# Fitting a helical minibinder to a plasmid stabilization protein

A binding site that mixes hydrocarbon with polar and charged groups poses a double problem: a partner must cover the nonpolar surface closely without stranding polar atoms away from water. Such a site, built from helices, strands and loops, was presented to an 82-residue minibinder by a plasmid stabilization protein from Enterobacterales.

Target sequence, possibly one domain of the protein: MVASAVVFIYSDTAKMTMQTIAYFLRSHQIEPRPVLEKILDEFEEKTRVFSAGSPICAELLALGCAKYRECNTADGYRVLYSINDKEKVIYVHAVLSQRQNIANLLFNRILEWQR

Starting binder: DEFKKLEKEAEKLQKKYMKELEKAESEEEYKKVASKENVDKMLNLGKEFIEKYGITEENKESYEELVEIVALFLLAIAPFLN

Every structure and effect reported here rests on computational prediction rather than measurement. Each binder mutant was made from, and compared with, the best design so far, called the baseline.

## 1. G46→V and A71→L

G46→V with A71→L — predicted call: worse. V46, in binder helix 3, found no lasting partner, while position 71 in helix 4 exchanged target F107 for L60. Other binder residues lost contacts with target I110 and W113, suggesting that the added bulk disturbed nearby packing. Neither substitution could be blamed alone, and neither was kept.

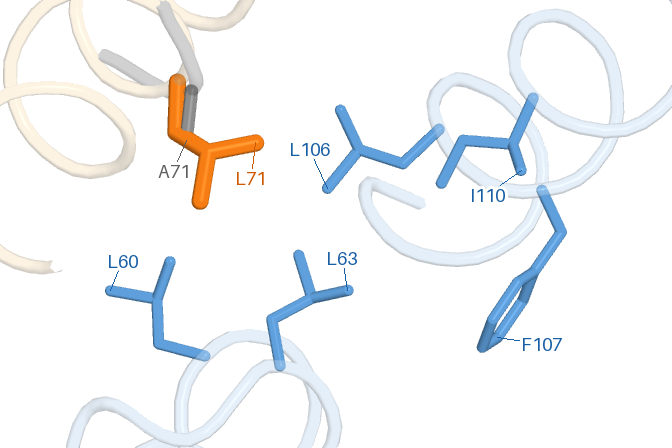
A71→L near target L60, L63 and F107, with the old side chain gray, the new one orange and target residues blue. In every panel, a dashed line is a polar contact in that particular model; the text counts only contacts that most of the models share.

## 2. L74→I and A78→W

The mutant carrying L74→I and A78→W was annotated as affinity-lowering in the prediction. In helix 4, I74 held target L106 but released I110, while W78 reached target R99 and Q100. Binder L43 also lost target W113. The tryptophan's new contacts apparently did not repay these losses, and the baseline stood.

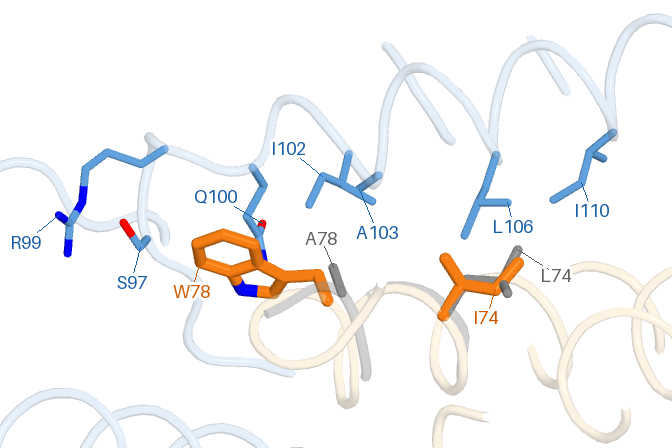
A78→W and L74→I with target R99, Q100, L106 and I110.

## 3. Y63→S

Y63→S was expected to leave the complex essentially unchanged. This helix 4 tyrosine had rested against target W113 and hydrogen-bonded to Q114, and the short serine did neither. Those contacts therefore seemed dispensable, or were offset by new ones such as binder L74 against target L105. Tyrosine was retained.

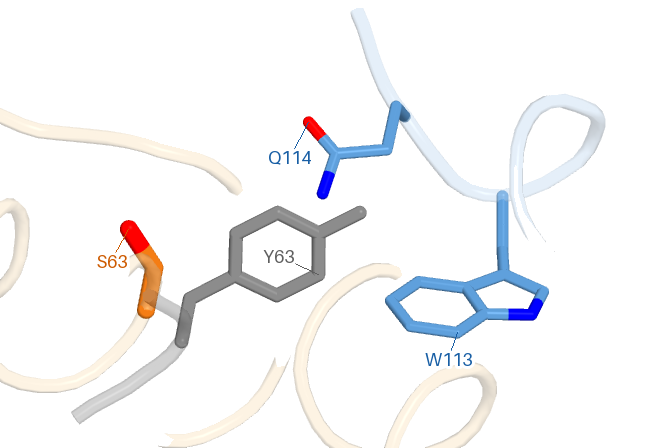
Y63→S with target W113 and Q114.

## 4. L72→F

L72→F — predicted call: better. Leucine at this helix 4 position had engaged only target H93. Phenylalanine kept that contact and extended to target T13, L60, Y68, L80 and A94. Its broad, flat ring probably filled a space between helix, loop and strand that leucine had left partly empty. This mutant became the baseline.

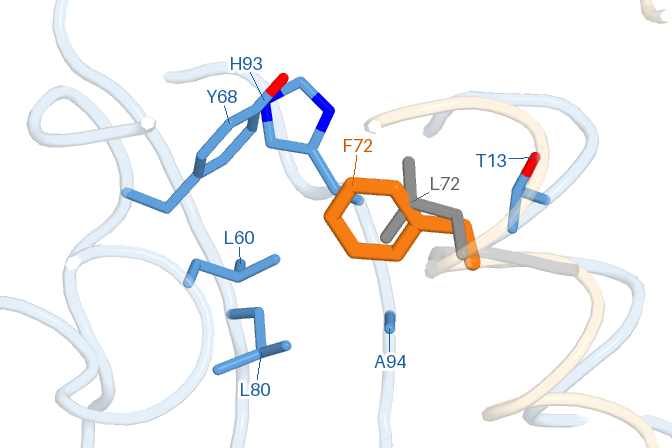
L72→F among target T13, L60, Y68, L80, H93 and A94.

## 5. Y30→K and F72→L

The Y30→K, F72→L mutant was predicted to be strongly affinity-lowering. Position 72 fell back to target H93 alone. In helix 2, lysine replaced neither the tyrosine's hydrogen bond to target Q19 nor its packing against Y23. The size of the drop suggested that both rings mattered, although Y30→K was not tested separately. Both aromatic residues stayed.

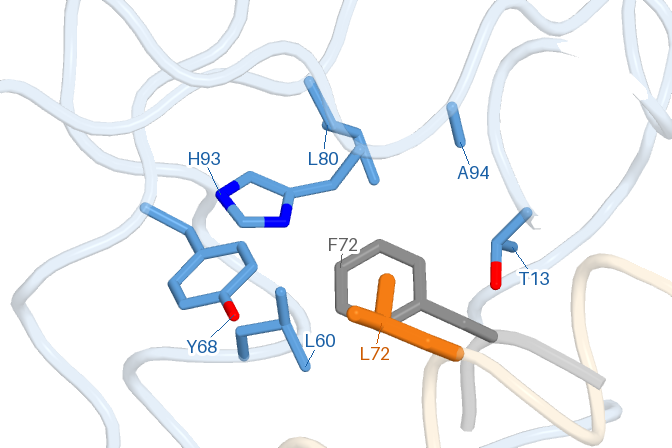
F72→L among target T13, L60, Y68, L80, H93 and A94.

## 6. A71→F

A71→F was expected to weaken the complex. Where alanine had touched target F107, the ring met E59, L60, L80 and L106, while binder Y30 lost its hydrogen bond to target Q19. The broader contact did not explain the decline; the ring may have been hard to accommodate among its neighbours. The baseline kept alanine.

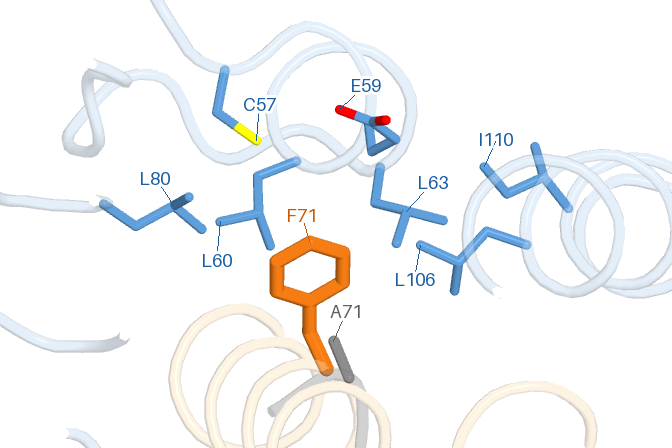
A71→F with target E59, L60, L80 and L106.

## 7. L75→A and A76→M

L75→A with A76→M — predicted call: better. In helix 4, the smaller A75 kept target L96 but gave up F107. M76 added target T13 and T17 to the existing M16 contact and preserved the backbone hydrogen bond to T20. Flexible methionine plausibly moulded itself to this target helix, but the credit belonged to the pair, and both entered the baseline.

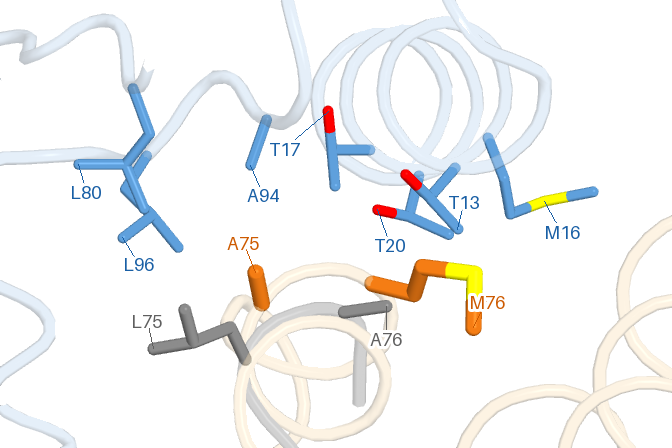
A76→M and L75→A with target T13, M16, T17, T20 and L96.

## 8. K47→E

Mutant K47→E was modelled as affinity-preserving. The helix 3 lysine had no persistent partner in this baseline, whereas glutamate formed a salt bridge with target R109 and lay against W113. Pairing charges costs them some of their hydration, which may have cancelled the benefit. The substitution was not carried forward.

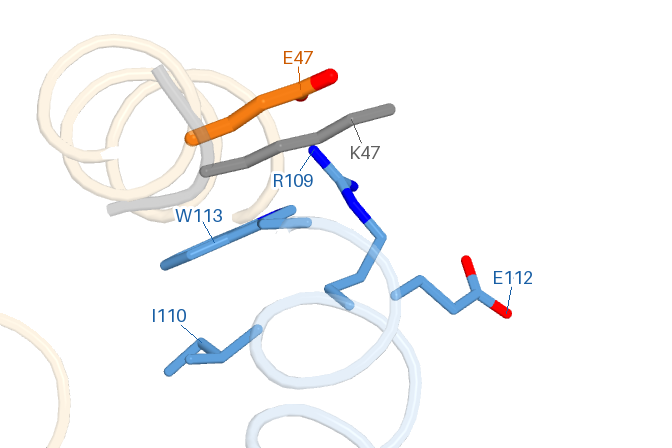
K47→E with target R109 and W113.

## 9. I50→M and A75→Y

Together, I50→M and A75→Y were expected to leave the complex about as stable as before. M50, in helix 3, reached target W113 and Q114, where isoleucine had been disengaged. Y75 kept target L96, added L80 and A94, and hydrogen-bonded to E59. A large residue could evidently fit at 75 while 71 was alanine, but the extra contacts brought no net gain, and neither substitution was adopted.

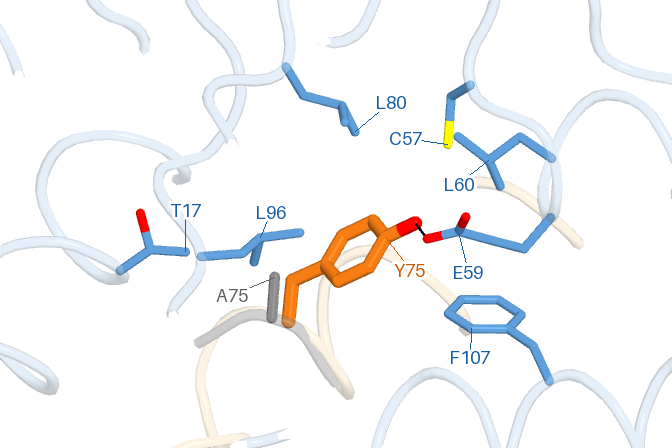
A75→Y with target E59, L80 and L96.

## 10. V70→L

V70→L — predicted call: no appreciable difference. Valine in helix 4 had only grazed target I110, and the longer leucine settled against L106. Binder L74 lost its own contact with that residue, so one hydrophobic side chain seemed simply to take over from another. Valine remained.

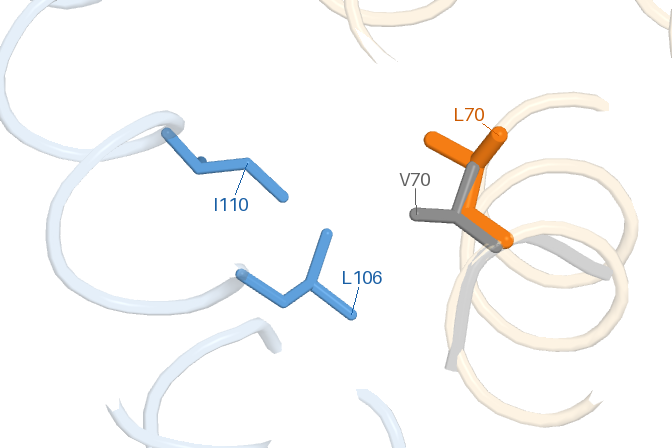
V70→L with target L106 and I110.

## 11. A75→L and M76→I

The A75→L, M76→I mutant was computed to be sharply affinity-lowering. L75 engaged only target L96, as alanine had. I76 kept target T13 and T17 but lost M16 and the backbone hydrogen bond to T20, and binder Y30 and P79 also withdrew from that threonine. Isoleucine, branched close to the backbone, may have seated poorly on this helix, although L75 could have shared the blame. Both were discarded.

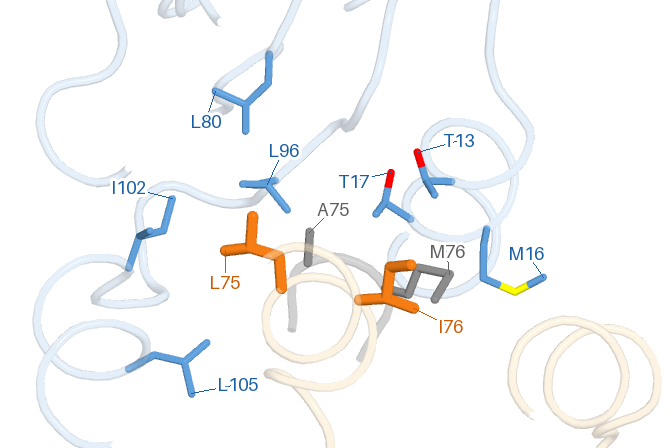
M76→I and A75→L with target T13, M16, T17 and L96.

## 12. A71→F

On this baseline, A71→F was expected to strengthen the complex. Alanine had merely brushed target L60, whereas the ring lay against E59, L60, L80, I102 and L106. Binder F72 also gained contact with target L80 and A94.

The same substitution had been unfavorable in mutant 6, before L75→A and A76→M. Positions 71 and 75 lie one helical turn apart, so the smaller A75 had probably made room for the ring. F71 joined the baseline.

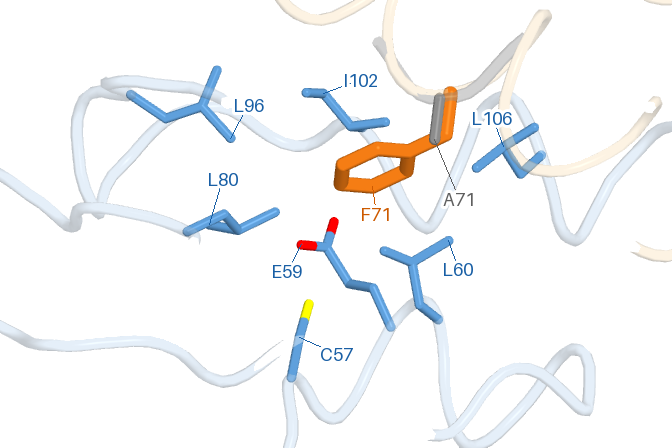
A71→F among target E59, L60, L80, I102 and L106.

## 13. D40→L

D40→L — predicted call: little difference. This helix 3 position traded a salt bridge with target R109 for nonpolar contact with W113, and binder K36 no longer sat near the like charge of target R109. The gains and losses appeared to balance, and the baseline kept aspartate.

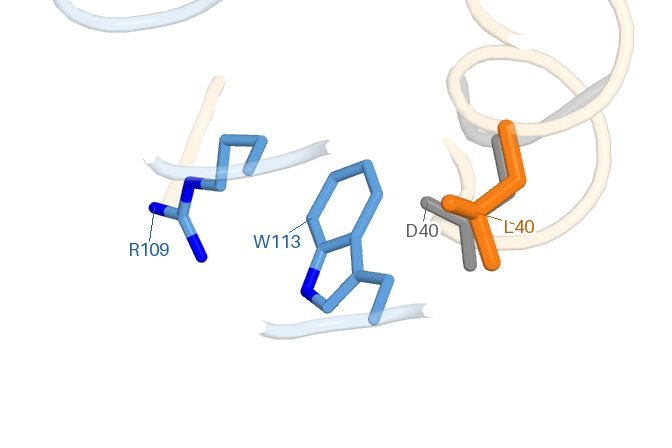
D40→L with target R109 and W113.

## 14. A75→I

Mutant A75→I was annotated as lowering predicted affinity. Isoleucine added target T17 and A94 to the L96 contact, but binder F72 lost target L80, and binder P79 lost target I21. With F71 in place, a branched side chain at 75 probably competed with its neighbours for space, consistent with mutant 6. Alanine stayed.

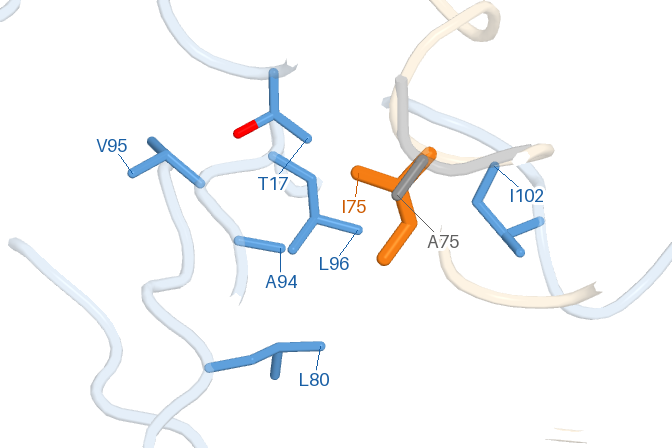
A75→I with target T17, L80, A94 and L96.

## 15. E64→R and F71→Q

E64→R with F71→Q was expected to weaken the complex greatly. Position 64, in helix 4, skirted the target with either charge. Q71 retained target L60 and L106 but lost E59, L80 and I102. A polar amide among leucines was the likelier cause, though the pairing left this unproven. The baseline was unchanged.

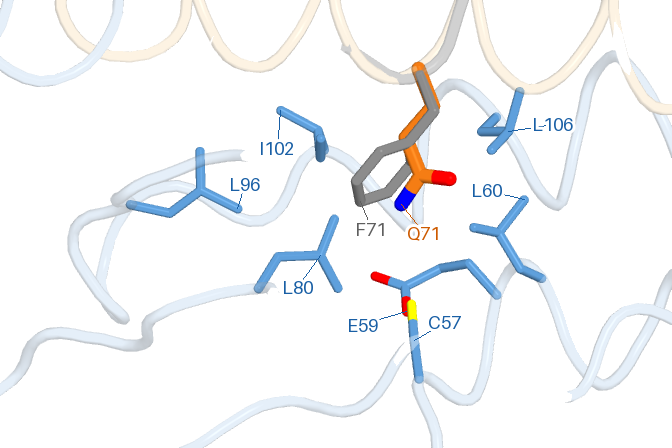
F71→Q among target E59, L60, L80, I102 and L106.

## 16. F71→A and A78→I

F71→A with A78→I — predicted call: worse. Without its ring, position 71 made only glancing contact with target L60, F107 and I110. Farther along helix 4, position 78 exchanged target Q100 for A103. Hydrocarbon added there apparently could not make up for the vacated pocket, and the pair was dropped.

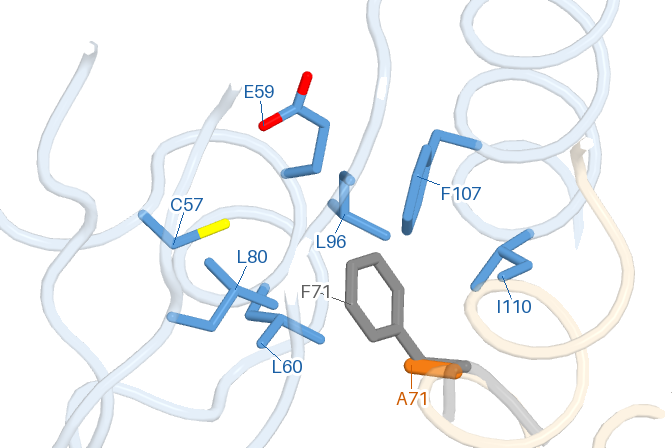
F71→A with target L60, L80, F107 and I110.

## 17. Y63→F and F71→L

The Y63→F, F71→L mutant was modelled as affinity-lowering. Lacking a hydroxyl, F63 lost the hydrogen bond to target Q114, while L71 reached only target L60 and L106. Since serine had been tolerated at 63 in an earlier baseline, the loss more likely arose at 71, where leucine lacked the ring's reach. Neither substitution was kept.

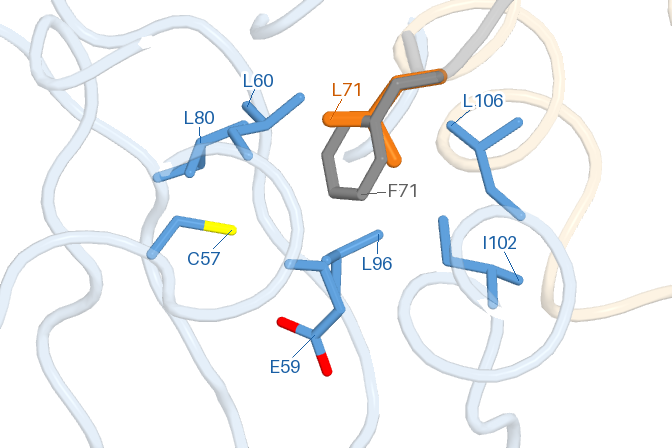
F71→L among target E59, L60, L80, I102 and L106.

## 18. E27→M and L74→E

E27→M with L74→E was expected to weaken the complex severely. In helix 2, position 27 lost its backbone hydrogen bond to target Y23. L74 had covered target I102, L105 and L106, of which glutamate held only L106. Pressing a carboxylate against this hydrocarbon surface was probably costly, although its effect was not isolated. The baseline stood.

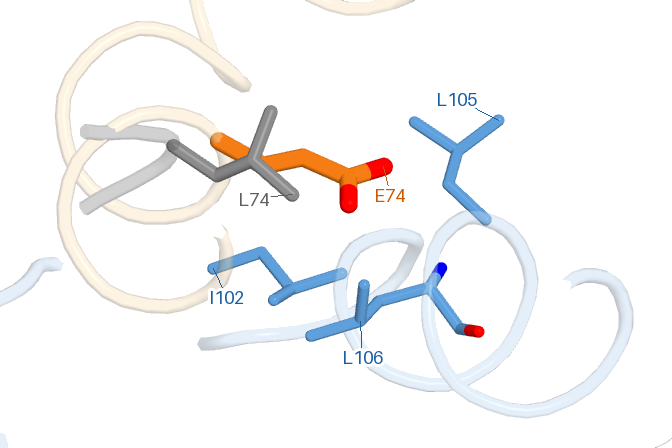
L74→E with target I102, L105 and L106.

## What this target wants from a binder

The best design was mutant 12, which carried A71→F, L72→F, L75→A and A76→M. It ranked far above the start, with a confidently predicted interface.

Final binder: DEFKKLEKEAEKLQKKYMKELEKAESEEEYKKVASKENVDKMLNLGKEFIEKYGITEENKESYEELVEIVFFFLAMIAPFLN

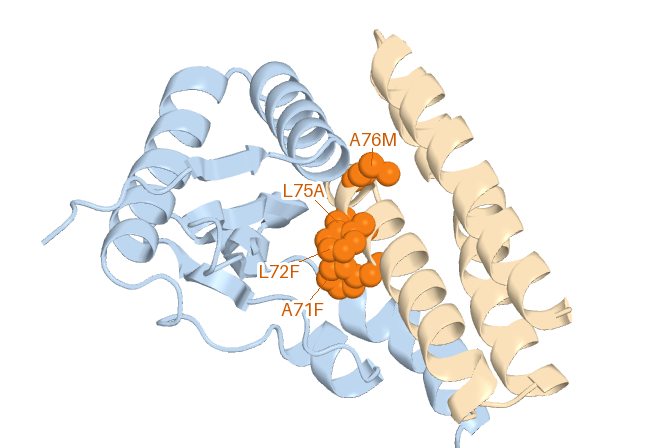
The whole final complex, with the target pale blue, the binder pale orange and side chains that differ from the start as orange spheres.

The predictions favored a closely fitted nonpolar face on binder helix 4. Phenylalanine suited both position 71, among target L60, L80, I102 and L106, and position 72, against target Y68, H93 and A94. Leucine at 74 covered the target helix bearing L105. Methionine at 76, against target T13 and M16, was favored together with alanine at 75, which appeared to leave room for F71. Outside this face, the tyrosine at binder position 30 supplied a ring for target Y23 and a hydrogen bond to Q19.

The predictions disfavored leucine or isoleucine at 75 beside F71. They also disfavored mutants with polar or charged residues at 71 or 74, lysine at 30, isoleucine at 76 or bulk at 78, although each of those came with a second substitution. Changing the contacts around target R109, W113 and Q114 through binder positions 40, 47 and 63 made little computed difference. Across the series, the predictions favored added bulk only where the neighbouring side chains seemed to leave space for it.